# Fitting a minibinder to a phasin helix surface

The target is a phasin domain-containing protein from Pseudomonadota.

Target sequence: MTDHSEARPVSDAIQSYAKRAMAVQSEFSEKLIEANQHWFEQIQIESNEAWELFRRFNSTASVAEKITALQDWAKGATARSANDATYAIETARSLGTIELNLFARKTSDVDEAIQEAA

Its binding site is helical, with aromatic and aliphatic side chains flanked by charged ones. The binder is a helical miniprotein of 63 residues.

Starting binder: DKYIILAYDVLERFFDNLDDLDEESFKKLFEEAYEFFKDSEEGLIIFTRLFRILYFIFKFKNQ

All structures and binding effects here are computed, not measured. Each mutant is built from the best design so far and compared with it.

## Mutant 1

Does binding go down with Ile5→Leu and Phe60→Arg?

Prediction: No, it stays about level. Either side chain at binder position 5 only grazes target Ile67, and neither residue at 60 makes steady contact. Neither substitution is kept.

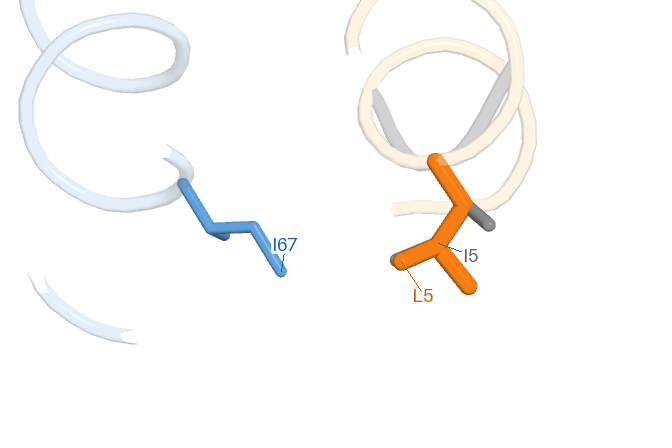
Ile5→Leu beside target Ile67, with the old side chain gray, the new one orange and target residues blue. Here and below, any dashes link polar atoms that lie close in one sampled model; a bond that most other predictions lack is treated as absent in the text.

## Mutant 2

Claim: Glu12→Leu with Leu50→Tyr makes a better binder. Agree or disagree?

Prediction: Disagree; it binds far worse and is dropped. No reliable pose emerges. Leucine cannot recreate binder Glu12's salt bridge to target Lys66, and tyrosine may be too bulky where binder Leu50 meets target Trp73.

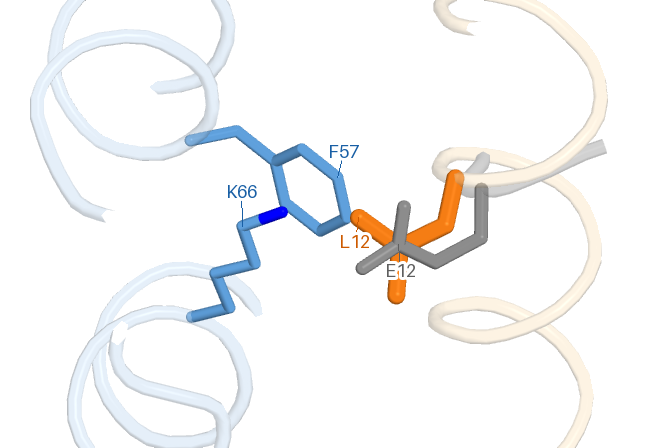
Glu12→Leu near target Phe57 and Lys66, overlaid on the earlier pose.

## Mutant 3

Would Ile4→His, Arg49→Glu and Ile53→Ala hurt the binder's grip?

Prediction: Yes, severely, leaving no trustworthy pose, so none is kept. Originally, binder Ile4 lies against target Ile67, Leu70 and Gln71, Arg49 pairs with target Glu46 and Asp84, and Ile53 meets target Ala50 and Trp73. Polar histidine may suit the first, largely oily patch poorly, but the three effects cannot be separated.

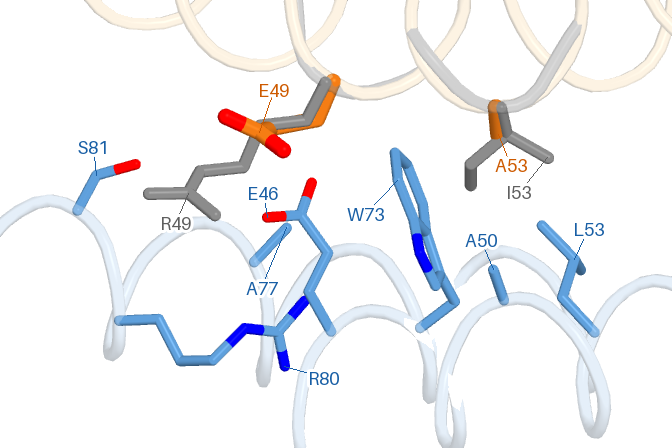
Arg49→Glu and Ile53→Ala near target Glu46, Ala50 and Trp73, overlaid on the earlier pose.

## Mutant 4

Does binding fall after Ile53→Ala and Phe60→Arg?

Prediction: No, it rises, and both carry forward. Binder Ala53 still touches target Ala50 and Trp73, Arg60 reaches target Trp51, and binder Phe56 gains target Glu46, Ser47 and Ala50. Binder Ile45 loses its contact with target Ser81, and Arg52 its salt bridge to target Glu46. Arg60 brings no gain in mutant 1, so perhaps the smaller alanine lets helix 3 settle into these contacts.

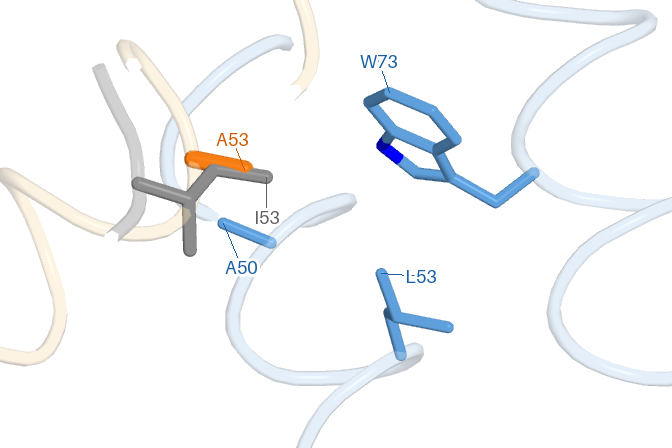
Ile53→Ala beside target Ala50, Leu53 and Trp73.

## Mutant 5

Claim: Ala7→Tyr, Glu12→Arg and Ala53→Pro improve binding. Agree or disagree?

Prediction: Disagree; binding is much weaker, and all are discarded. Binder Tyr7 keeps alanine's contact with target Leu70, but Arg12 loses the salt bridge to target Lys66 and hardly reaches Phe57. Binder Pro53 trades target Trp73 for Phe54. The reversed charge and a helix-distorting proline are both plausible causes.

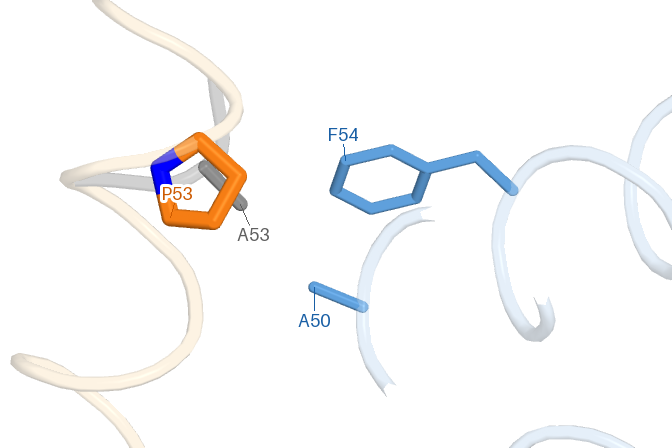
Ala53→Pro near target Ala50 and Phe54, with the old binder overlaid on the new pose.

## Mutant 6

Would Ala33→Asn and Leu44→Arg loosen the grip?

Prediction: No, they tighten it, and both are kept. Neither binder position, in helices 2 and 3 respectively, touches the target steadily before or after, so contacts do not explain the gain.

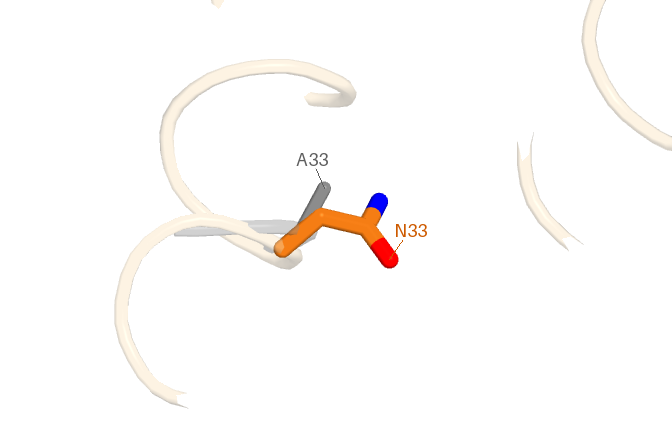
Ala33→Asn, with no target residue close enough to draw.

## Mutant 7

Does binding drop with Ala7→Leu and Ile57→Met?

Prediction: No, it is about unchanged. Binder position 7 still meets target Leu70, and Met57 adds target Trp51 to isoleucine's contact with Phe54. Losses elsewhere, including binder Arg49's hydrogen bond to target Ser81, may offset this. Neither is kept.

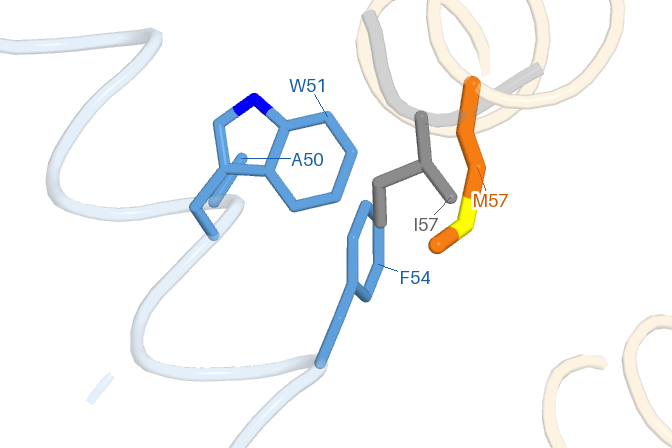
Ile57→Met beside target Ala50, Trp51 and Phe54.

## Mutant 8

Claim: Asp1→Ser with Arg60→Lys binds better. Agree or disagree?

Prediction: Disagree; it is about equal, and neither is kept. The binder's first residue gives up a faint contact with target Gln71. Binder Lys60 retains arginine's charge but only brushes target Trp51, apparently at little cost.

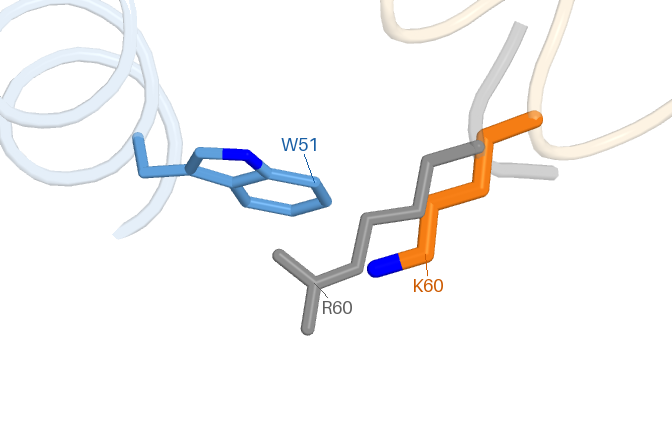
Arg60→Lys beside target Trp51.

## Mutant 9

Would Tyr8→Leu and Phe36→Tyr weaken the hold?

Prediction: No, it holds steady, and the pair is set aside. Binder Leu8 gives up target Val63 and Lys66 but keeps Phe57 and Ile67, suggesting that a smaller hydrophobic side chain suffices. Binder position 36 remains off the interface.

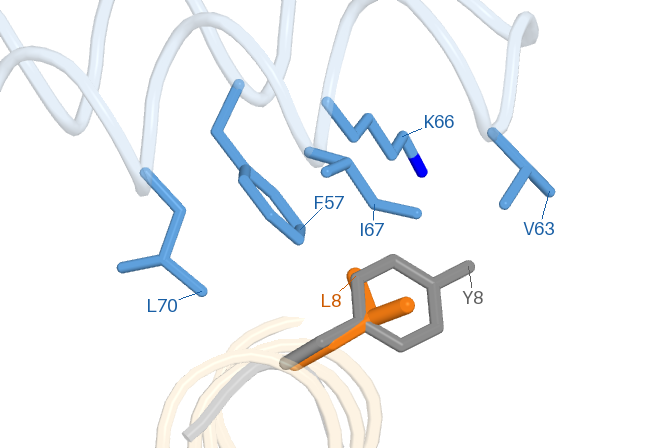
Tyr8→Leu among target Phe57, Val63, Lys66, Ile67 and Leu70.

## Mutant 10

Does binding go down after Leu50→Val and Arg60→Lys?

Prediction: Yes, it does, so both are dropped. Binder positions 50 and 60 still touch target Trp73 and Trp51, respectively. Since Lys60 is tolerated in mutant 8, valine is the likelier cause: it is shorter than leucine and less suited to helices.

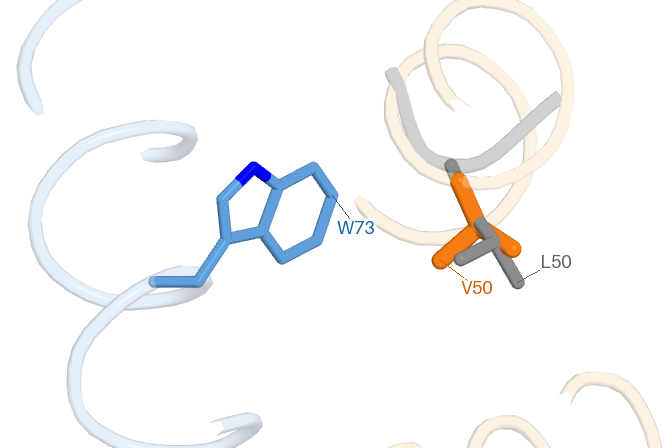
Leu50→Val beside target Trp73.

## Mutant 11

Claim: Phe36→Tyr with Phe47→His strengthens binding. Agree or disagree?

Prediction: Disagree; it is about the same. Both binder rings become more polar, but neither position has a steady target partner before or after. Neither substitution is kept.

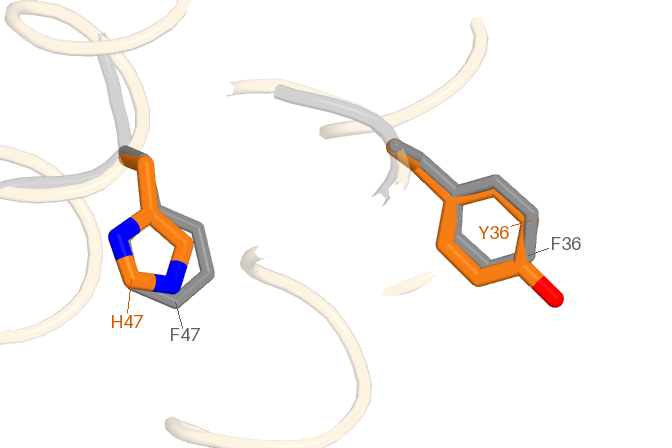
Phe36→Tyr and Phe47→His, with no target residue close enough to draw.

## Mutant 12

Would Ile46→Met and Arg49→Glu hurt the grip?

Prediction: No, it stays similar, and neither is kept. Binder Met46 grazes target Ala74 as well as Trp73. Binder Glu49 forfeits the salt bridges to target Glu46 and Asp84 and brings a like charge near Glu46, yet still rests against target Trp73 and Ala77. Packing may matter more than charge here, which shifts suspicion in mutant 3 toward His4.

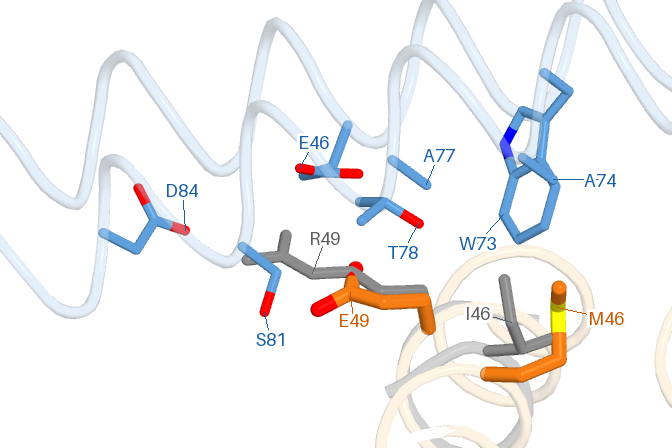
Arg49→Glu and Ile46→Met near target Glu46, Trp73, Ala77 and Asp84.

## Mutant 13

Does binding decline with Leu11→Met, Phe15→Val and Arg52→Gln?

Prediction: No, it improves, and all three carry forward. Binder Met11 trades target Leu53 and Leu70 for Phe54 while keeping Phe57. Binder Val15 retains Phe54 but releases Phe57 and Asn58, and Gln52 leaves target Glu46. Meanwhile, binder Tyr8 gains target Leu70, and Leu18 gains Phe54. Flexible methionine and compact valine may let helix 1 fit better around the target's rings, though no substitution is isolated.

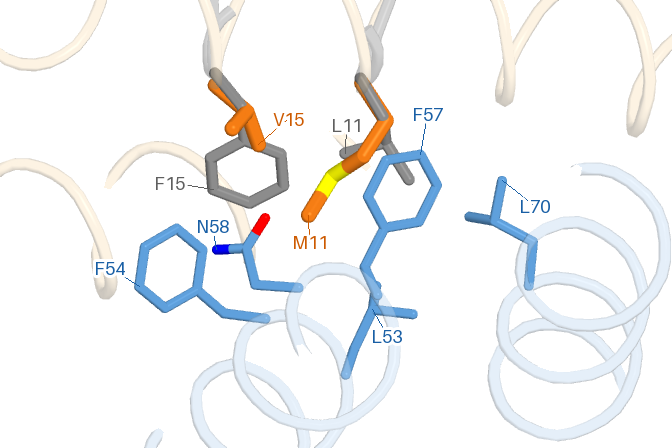
Leu11→Met and Phe15→Val near target Phe54, Phe57 and Leu70.

## Mutant 14

Claim: Leu6→Ile, Met11→Leu and Phe56→Leu make a better binder. Agree or disagree?

Prediction: Disagree; it binds worse and is discarded. Binder position 6 remains off the interface. Binder Leu11 swaps target Phe54 for Leu53, and Tyr8 loses target Leu70. Binder Leu56 keeps target Glu46 and Ser47 but lacks phenylalanine's reach to Ile43 and Ala50. Reduced coverage in either area could be responsible.

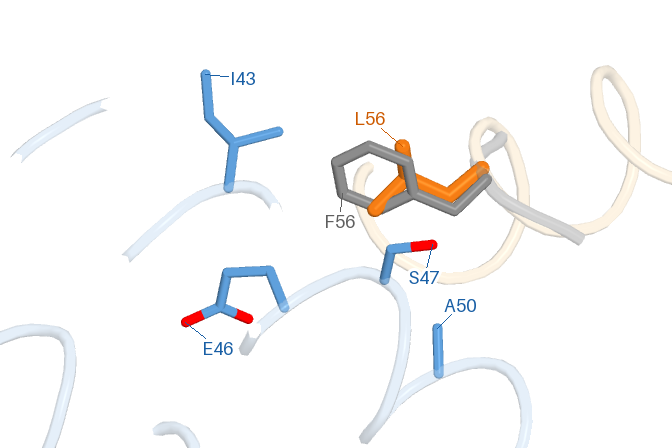
Phe56→Leu near target Ile43, Glu46, Ser47 and Ala50.

## Mutant 15

Would Arg49→Ile and Leu50→His weaken the hold?

Prediction: Yes, sharply; no dependable pose remains, and both are dropped. Both original binder residues lie against target Trp73, and isoleucine cannot form Arg49's salt bridges. Mutant 12 tolerates losing those bridges, so polar His50 or the branched shape of Ile49 is a likelier problem.

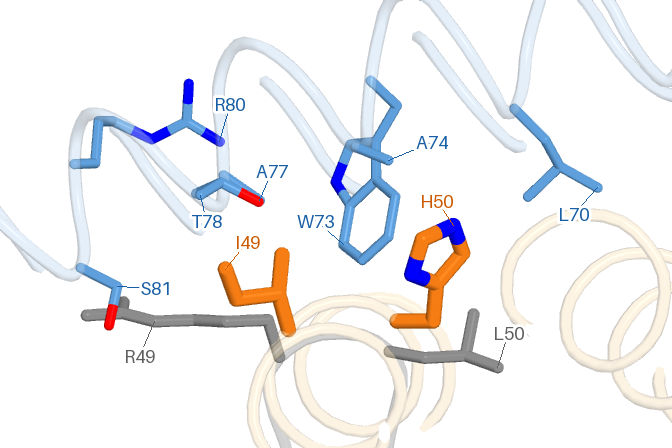
Arg49→Ile and Leu50→His near target Trp73, Ala77 and Ser81, overlaid on the earlier pose.

## Mutant 16

Does binding fall with Tyr8→Phe and Ile46→Leu?

Prediction: No, it stays level, and neither is kept. Binder Phe8 preserves tyrosine's contacts with target Phe57, Val63, Lys66, Ile67 and Leu70, so the hydroxyl seems dispensable. Binder Leu46 sits more firmly against target Trp73, without evident benefit.

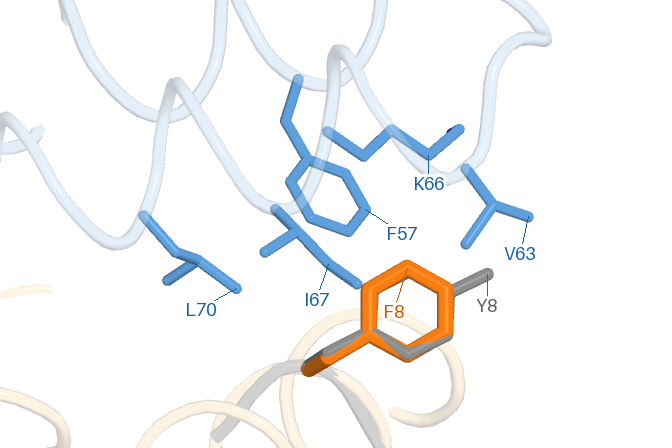
Tyr8→Phe among target Phe57, Val63, Lys66, Ile67 and Leu70.

## Mutant 17

Claim: Ile45→Tyr with Arg60→Leu improves binding. Agree or disagree?

Prediction: Disagree; binding weakens, and both are dropped. Where binder Ile45 only skims target Thr78 and Ser81, tyrosine presses against both and hydrogen-bonds to Ser81 and the Ala77 backbone. Binder Leu60 keeps target Trp51 but has no positive charge to offer its ring. Binder Phe56 loses target Ile43 and Glu46, and Tyr8 loses Leu70, which may outweigh the new bonds.

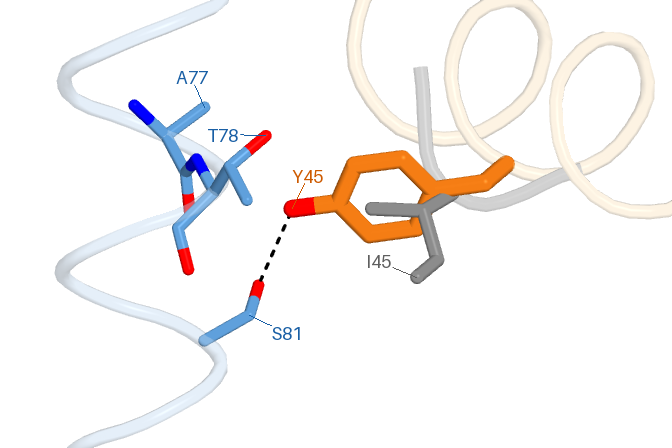
Ile45→Tyr beside target Ala77, Thr78 and Ser81.

## What this target wants

The best design overall is mutant 13, which includes the substitutions from mutants 4 and 6. It is predicted to bind far better than the start, with a confidently modelled interface.

Final binder: DKYIILAYDVMERFVDNLDDLDEESFKKLFEENYEFFKDSEEGRIIFTRLFQALYFIFKRKNQ

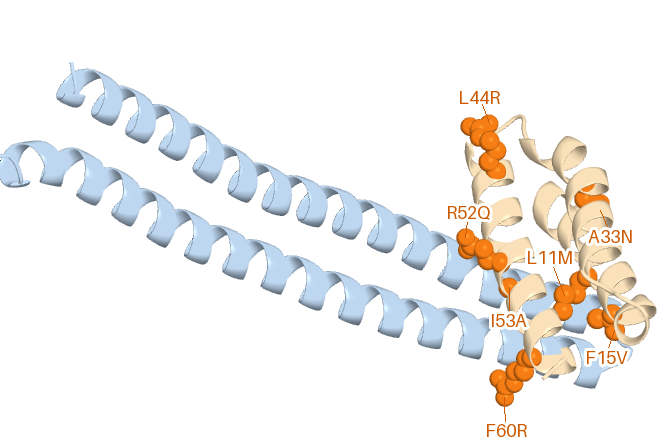
The final complex, with the target pale blue, the binder pale orange and side chains that differ from the start as orange spheres.

On binder helix 1, the predictions favor hydrophobic coverage of target Phe54, Phe57 and Leu70. This comes from Ile4, a tyrosine, phenylalanine or leucine at 8, and Met11 with Val15 and Leu18. Alongside them, binder Glu12 pairs with target Lys66.

On helix 3, they favor Leu50 against target Trp73, small Ala53 near target Ala50, and a broad Phe56 reaching from target Ile43 to Ala50. Isoleucine or methionine at binder position 57 covers target Trp51 and Phe54, with Arg60 beside Trp51. Binder Arg49 bridges target Glu46 and Asp84, although its charge appears optional.

The predictions argue against replacing binder Leu50 or Glu12, shrinking Phe56, or placing histidine at 4 or proline at 53. Each of these is tested only alongside other substitutions, so the individual blame remains an inference.